Fitting a minibinder to a strand edge on leucyl/phenylalanyl-tRNA--protein transferase

An exposed strand edge offers backbone groups that need hydrogen-bond partners, while the side chains around it may need something quite different. At this site on bacterial leucyl/phenylalanyl-tRNA--protein transferase, aromatic rings and a methionine lay among acidic and basic residues, so a binder had to cover greasy surface without stranding a charge. Nothing was measured in the lab: every structure was modelled, and every effect was judged by computation.

Target sequence: MSKPQPPSRLTTDLLLQAYRIGYFPMAEDRFAKEVFWVRPDIRGVIPLKGFHLPKSLRKVVRQDRFEVRLNTAFREVMRGCAAPRTNREQTWINGQILDVYDRLHLQGNAHSIESWRDGQLVGGLYGVSIGGAFFGESMFSTETDASKVALVHLVGRLLAGGFRLLDAQFQNDHLTQFGAQEIVAKEYQHMLNEALAVKGDMTALPAQIRGSTILQSITQTS

Starting binder, 92 residues: MEYSRKGNSLTLSAERIDESVIFNLDVILKGRLFEVQVISEDIDRESLKKSLRSLFSFVRMLLEFFIGDGEPVENIQTDEVIEDFLDEFLSQ

Predicted complex (target, then binder):
């Protein structure tokens, strides 16, 4: 009975309300006009305290192979996630979705982690923050490890900011290396409610930070 | 409206709100539930059919992409299901 009722226009208020009850928007492709609201009963979650960092990726992060920035090119990150690839034509982001997330960004509820190299945006991710929950929406990479480095920086920032939940919507094989788990609906809703009751801070660390400092945030035990 | 086979199910429902119709398709596949909604801003039959065709098409793609093989396996005449659903829904 209490399912969200999407309006004819996709608004930031509707989107935030949908996340609180486990819905998120998708489009069939970047040219599609329709937006579909999806709620799976099994969610992919990346553990923050149990985050696994492969040794080879740790080295790439420590070396600062990419310059990583927070919130300097949000719309460009979304365009990267929506762009067709040579071996993939399917995206789940249309213009309506891009526009509403850009508005969320301007009001402080959506964020980008960006991997830069030689002045070029070569990967990144974006997502939504509500309280202590972060919903990872999508990521892209045009150079090896660029999106993975952005993910490691995200986790370090979420830990430093007191976040409790990193939601990935769906588990996939690429996230298993980081300790991602499938969580059933009842447990997920409990975790989400706990995370929503905490105030996470996406700006607890400077907008640009070295990989060695991010690694401290992930491995800090004392 | 519900279609069930081998423990899988599709449940289509609709609600009219002002000058719009919200369609909901609940999909149970291999014990997993997916709830998918779309809104049609026009209430004429052809617009409603277009939204329903898009909804079924999207759900098929979603299941194929995220759940893997075994879907969409499809014996349902989608156009006939849509026409029958709309006959009943619009008669209310």
């Amino acid at each position: 009975m209490s399912k969200p009722q999407p309006p004819s226009r996709l608004t930031t208020d509707l989107l935030l309300q949908a996340y609180r009850i486990g819905y998120f928007p998708m489009a069939e492709d970047r040219f599609a006009k329709e937006v579909f609201w999806v709620r799976p009963d099994i969610r992919g979650v990346i553990p923050l305290k149990g985050f696994h960092l492969p040794k080879s990726l740790r080295k790439v992060v420590r070396q600062d192979r990419f310059e990583v920035r927070l919130n300097t090119a949000f719309r460009e990150v979304m365009r990267g996630c929506a762009a067709p690839r040579t071996n993939r034509e399917q995206t789940w982001i249309n213009g309506q979705i891009l526009d509403v997330y850009d508005r969320l960004h301007l009001q402080g509820n959506a964020h980008s982690i960006e991997s830069w190299r030689d002045g070029q945006l070569v990967g990144g991710l974006y997502g939504v923050s509500i309280g202590g929950a972060f919903f990872g929406e999508s990521m892209f990479s045009t150079e090896t490890d660029a999106s993975k480095v952005a993910l490691v920086h995200l986790v370090g920032r979420l830990l430093a900011g007191g976040f409790r939940l990193l939601d990935a919507q769906f588990q996939n094989d690429h996230l298993t290396q980081f300790g991602a788990q499938e969580i059933v609906a009842k447990e997920y809703q409990h975790m989400l409610n706990e995370a929503l009751a905490v105030k996470g801070d996406m700006t607890a660390l400077p907008a640009q930070i070295r990989g060695s400092t991010i690694l401290q945030s992930i491995t800090q035990t004392s | 409206m519900e279609y069930s086979r081998k423990g899988n199910s599709l449940t289509l429902s609709a609600e009219r709100i002002d000058e719009s119709v919200i369609f909901n398709l609940d999909v149970i596949l291999k014990g997993r539930l997916f709830e998918v909604q779309v809104i049609s801003e026009d209430i004429d039959r052809e617009s409603l059919k277009k939204s329903l065709r898009s909804l079924f098409s999207f759900v098929r793609m979603l299941l194929e992409f995220f759940i893997g093989d075994g879907e969409p396996v499809e014996n349902i005449q989608t156009d006939e299901v849509i026409e029958d659903f709309l006959d009943e829904f619009l008669s209310q």

In the starting model, the binder's fourth strand paired with the target's backbone at W37, R39 and D41. The binder's first helix lay alongside, against target residues including M26, E28, F36, W92 and F170. Each variant below was made from the working design, meaning the best one up to that point, and compared with it. All edits were in the binder.

With I17→L/V38→A, the binder was predicted to bind more weakly. Position 17, on the second strand, had no stable contact with the target in either form. Binder V38, on the pairing strand, had touched target E34 and F36, but alanine reached only F36, and nearby binder V36 lost its hold on that ring. Thinner packing was a plausible cause, although an effect of L17 within the fold could not be excluded.

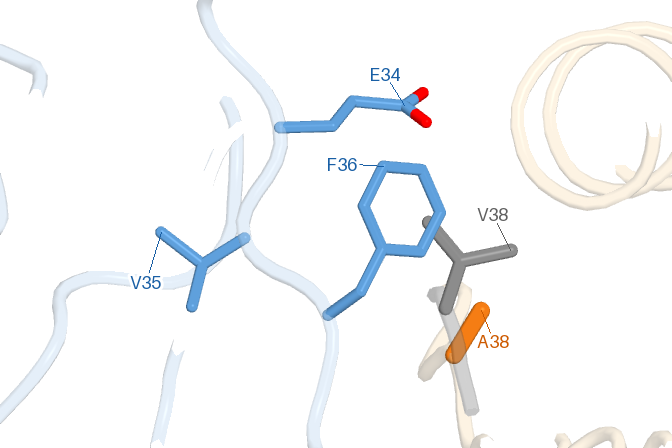
Binder edit V38→A beside target E34, V35 and F36, with the old side chain gray, the new one orange and target residues blue. In every panel, a dashed line is a polar contact in that particular model; only those that persist from model to model count as bonds in the text.

The helix edits F58→L/M61→Q were predicted to destabilize the complex severely. Binder F58 had nestled among target M26, A27, E28, F36, V38 and W92, whereas leucine kept only M26 and F36. Glutamine at 61 traded methionine's packing against target E28 and Q90 for hydrogen bonds to W92 and the E28 backbone. These bonds probably could not repay the loss of a broad ring in a largely hydrophobic pocket.

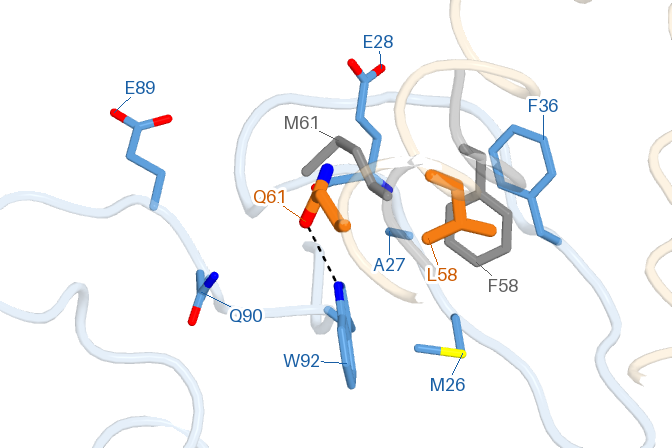
Binder edits F58→L/M61→Q among target M26, A27, E28, F36, Q90 and W92.

For F58→Y/F66→D, the modelled interaction became far weaker. No reliable pose emerged, so only the old contacts offered clues. Tyrosine would add a hydroxyl to the closely surrounded ring at 58, and aspartate would put a charge where binder F66 had met target F170. Either could be costly to bury.

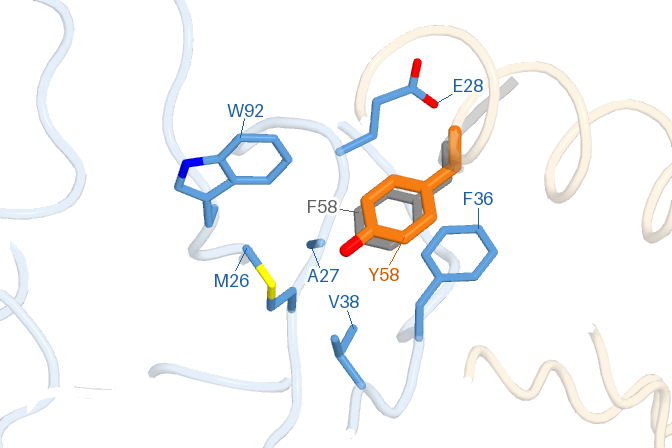
Binder edit F58→Y, laid onto the earlier design's pose, with target M26, A27, E28, F36, V38 and W92.

The variant I39→K/F58→Y was predicted to bind much more weakly. Again the binder could not be placed with confidence. Its I39, on the pairing strand, had only grazed target P6 and P7. Tyrosine at 58 was common to this variant and the last, suggesting that the pocket disfavored a hydroxyl, but it was never tested alone.

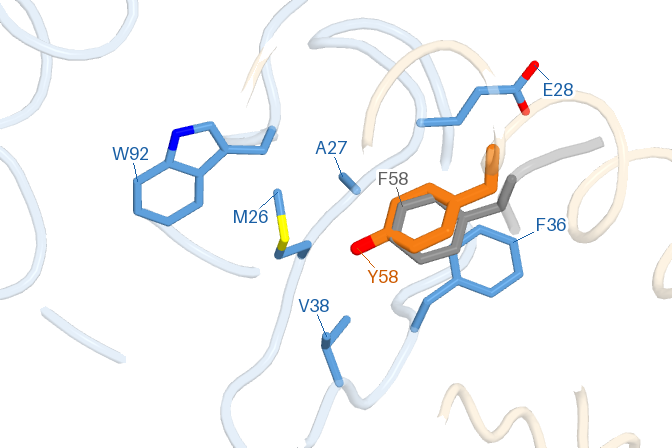
Binder edit F58→Y with target M26, A27, E28, F36, V38 and W92.

S54→T/F66→E greatly weakened the modelled interaction and left the pose uncertain. Binder S54, on the helix, had merely brushed target E34 and F36, and threonine added just a methyl group. The more drastic change, and the likelier cause, was another carboxylate in place of the ring facing target F170.

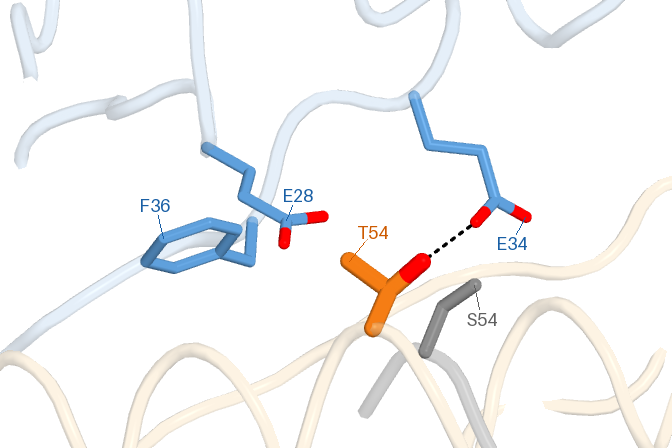
Binder edit S54→T near target E28, E34 and F36.

K6→D/M61→K was predicted to stabilize the complex. Loop position 6 made no lasting target contact before or after. On the helix, lysine kept methionine's contact with target E28 and lay against W92 instead of Q90. A long carbon chain ending in a positive charge plausibly suited a spot between an aromatic ring and an acid, although D6 may also have contributed. Binder L33 lost a hydrogen bond to target D41 but kept its backbone pairing. This variant became the working design.

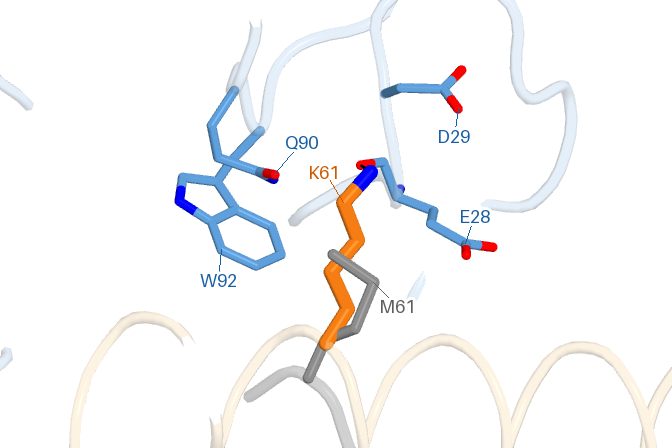
Binder edit M61→K near target E28, D29, Q90 and W92.

After E41→R/D42→E, predicted binding was essentially unchanged. Neither binder loop residue had engaged the target steadily, and the new arginine only skimmed target P7. Even a charge reversal seemed to matter little at this margin, and the working design stayed as it was.

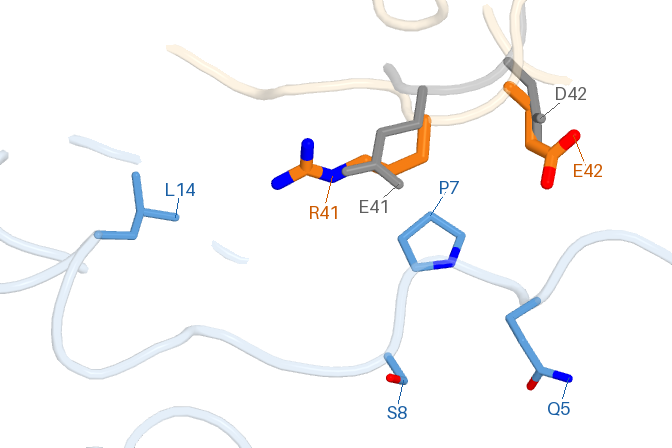
Binder edits E41→R/D42→E near target Q5, P7, S8 and L14.

The modelled interaction grew weaker with L55→E/F66→L. Both helix positions kept their partners, target F36 and F170 respectively, but binder L62 lost contact with target M26. A new hydrogen bond from binder S51 to target E34 was not enough to compensate. An acid beside F36, a smaller side chain at 66, or both may have degraded the hydrophobic packing.

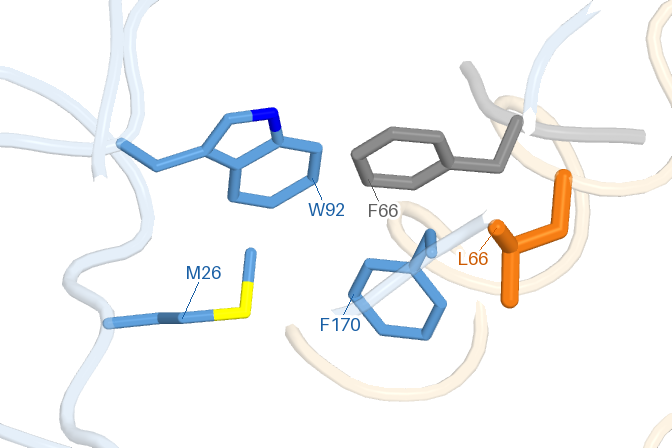
Binder edit F66→L with target M26, W92 and F170.

I39→R/L55→W was predicted to bind far more weakly. Where binder I39 had lightly touched target E34 and W37, arginine reached P6 and S8 and hydrogen-bonded to the P6 backbone. Other contacts formed near the start of the target chain, including a salt bridge between binder D26 and target K3, and tryptophan still met target F36. The contacts did not explain the drop, a reminder that a busier interface need not be a better one.

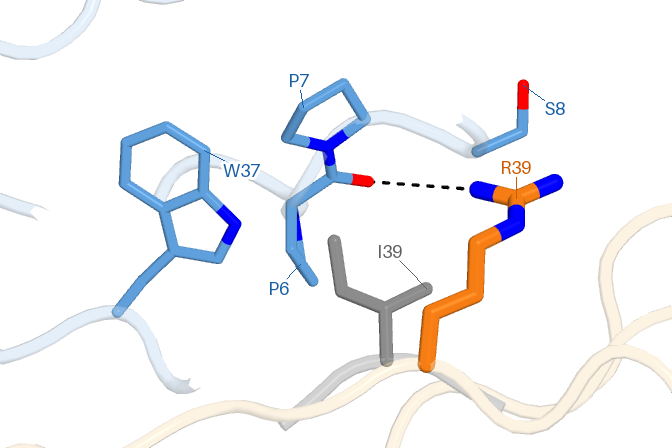
Binder edit I39→R near target P6, P7, S8 and W37.

L33→M/E35→D made no appreciable difference to predicted binding. On the pairing strand, methionine kept leucine's backbone bond and packing with target D41. Aspartate, like glutamate, hydrogen-bonded to target Y23 and formed both a backbone bond and a salt bridge with R39. Preserving this chemistry apparently mattered more than side-chain length. The edits were not kept.

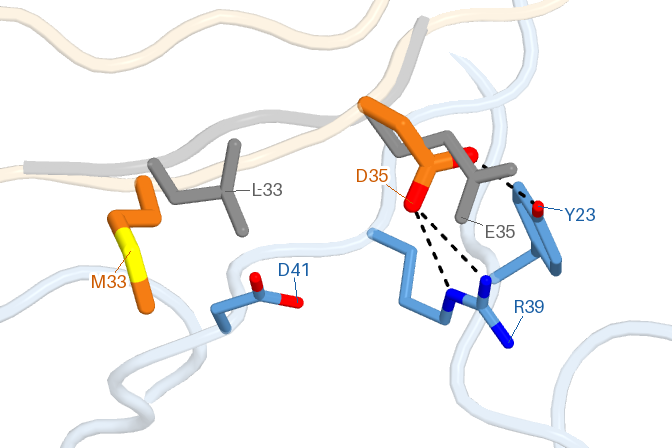
Binder edits L33→M/E35→D with target Y23, R39 and D41.

With F34→I/Q37→I, the binder was predicted to bind more tightly. Binder F34 had touched target F170, whereas isoleucine rested against P40. I37 retained glutamine's contact with target Y23 and its backbone bond to W37. Binder L33 regained its lost hydrogen bond to target D41, and binder F66 now reached target M26. Beta-branched residues favor strands, so the pair may have steadied the binder's edge, though neither edit could be credited alone. Both joined D6 and K61 in the working design.

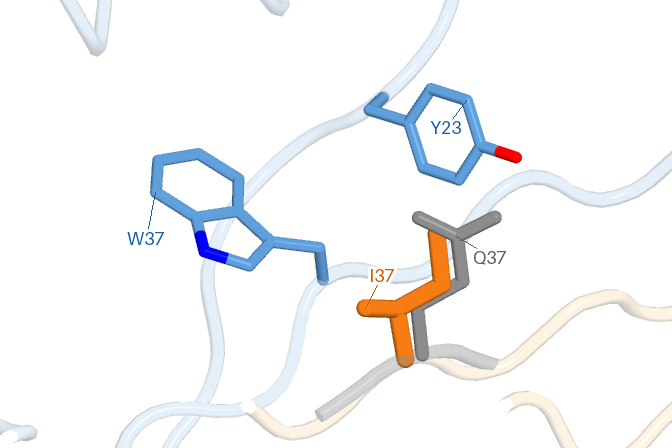
Binder edit Q37→I beside target Y23 and W37.

S54→W/F66→I was predicted to destabilize the complex. Tryptophan made fuller contact with target E34 than serine had. However, binder F66 had spanned target M26, W92 and F170, and isoleucine held only F170. As with leucine earlier, an aliphatic side chain seemed unable to stand in for the ring, although the bulk at 54 may also have hurt.

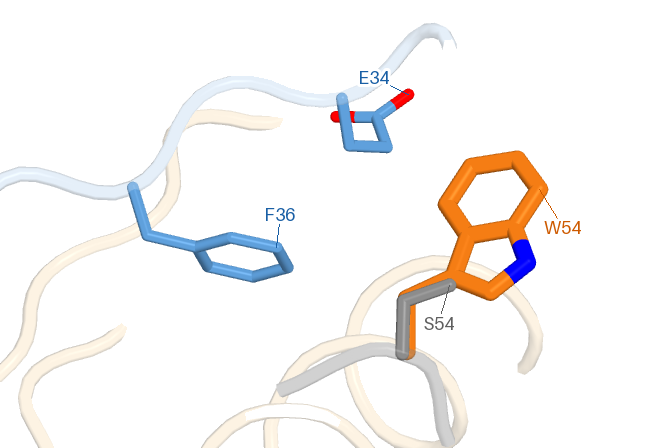
Binder edit S54→W near target E34 and F36.

Under E35→M/L55→V, the modelled interaction got weaker. Binder E35 had bonded to target Y23 and R39, but methionine only brushed the stretch from V38 to D41. The pose shifted, with binder I34 and V36 taking over the backbone pairing to target D41 and R39, and binder R32 losing its salt bridge to target E182. Valine at 55 still touched target F36. The acid at 35 had probably helped hold the strands in register, a role that aspartate could fill.

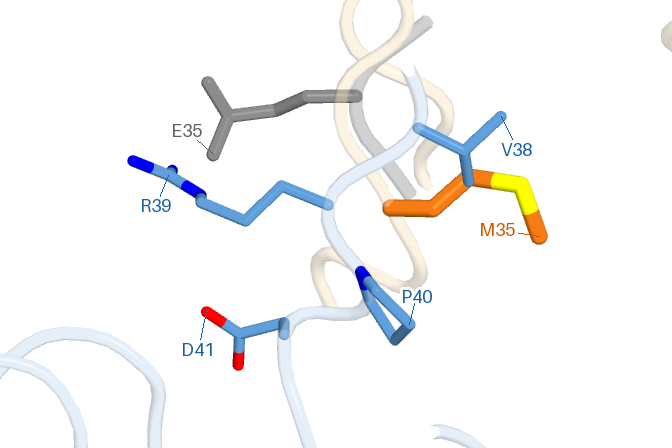
Binder edit E35→M, with the old binder laid onto the new pose, beside target V38, R39, P40 and D41.

The variant R32→N/L55→F was predicted to bind more weakly. Asparagine, on the pairing strand, kept arginine's contact with target I42 but not its salt bridge to E182. Phenylalanine stayed against target F36. Binder K61 also gave up the salt bridge it had by then formed with target E28, bonding instead to the backbone of E28 and T91. The lost charge pairs offered one explanation, but every variant that replaced L55 had fared worse, so that edit remained suspect too.

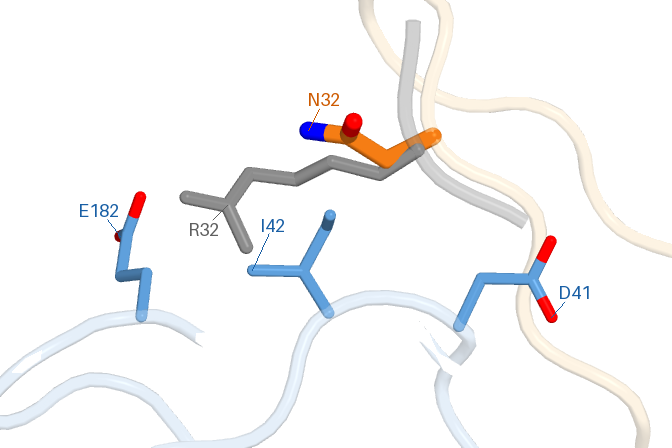
Binder edit R32→N near target D41, I42 and E182.

D42→S/S54→A left the modelled interaction about the same. Binder position 42 still had no steady partner, while alanine settled against target E34, which serine had only grazed. Small side chains appeared tolerable at this edge of the helix, and the edits were not carried forward.

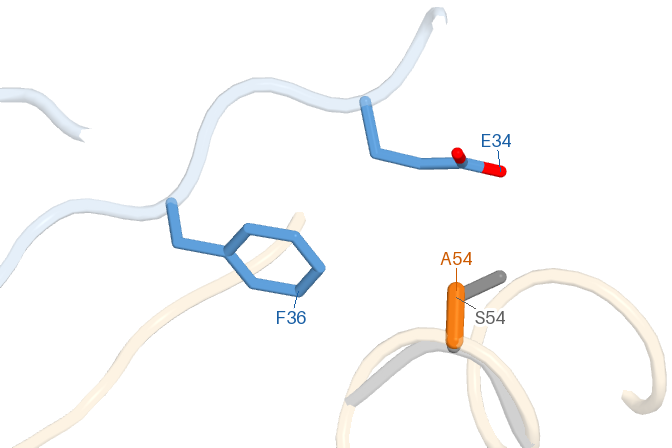
Binder edit S54→A near target E34 and F36.

The best design overall carried K6→D/F34→I/Q37→I/M61→K. It had a confidently modelled interface and was predicted to bind far more tightly than the starting binder.

Final sequence: MEYSRDGNSLTLSAERIDESVIFNLDVILKGRLIEVIVISEDIDRESLKKSLRSLFSFVRKLLEFFIGDGEPVENIQTDEVIEDFLDEFLSQ

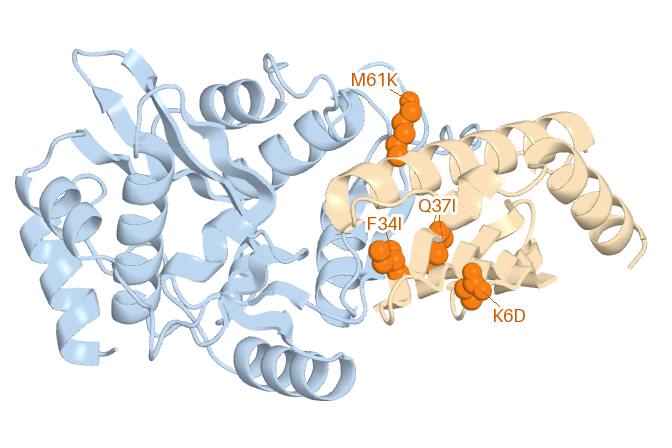
The final complex, with the target pale blue, the binder pale orange and side chains that differ from the start shown as orange spheres.

Since the edits came in pairs, the preferences at individual positions remained inferences. The predictions favored a binder strand paired with target W37, R39 and D41, carrying arginine at 32 for target E182 and either acid at 35 for target Y23 and R39. They favored beta-branched hydrophobic residues along that strand, with isoleucine at 34 and 37 and valine at 36 and 38.

On the binder helix, the predictions favored phenylalanine at 58 and 66 to cover the target surface formed by M26, F36, W92 and F170, supported by L55, L62 and F65, with lysine at 61 beside target E28. They argued against shrinking either ring, adding a hydroxyl at 58, placing an acid at 66, or removing the charges at 32 and 35. Extra contacts at the rim gave no predicted benefit when this central packing and charge pairing were disturbed.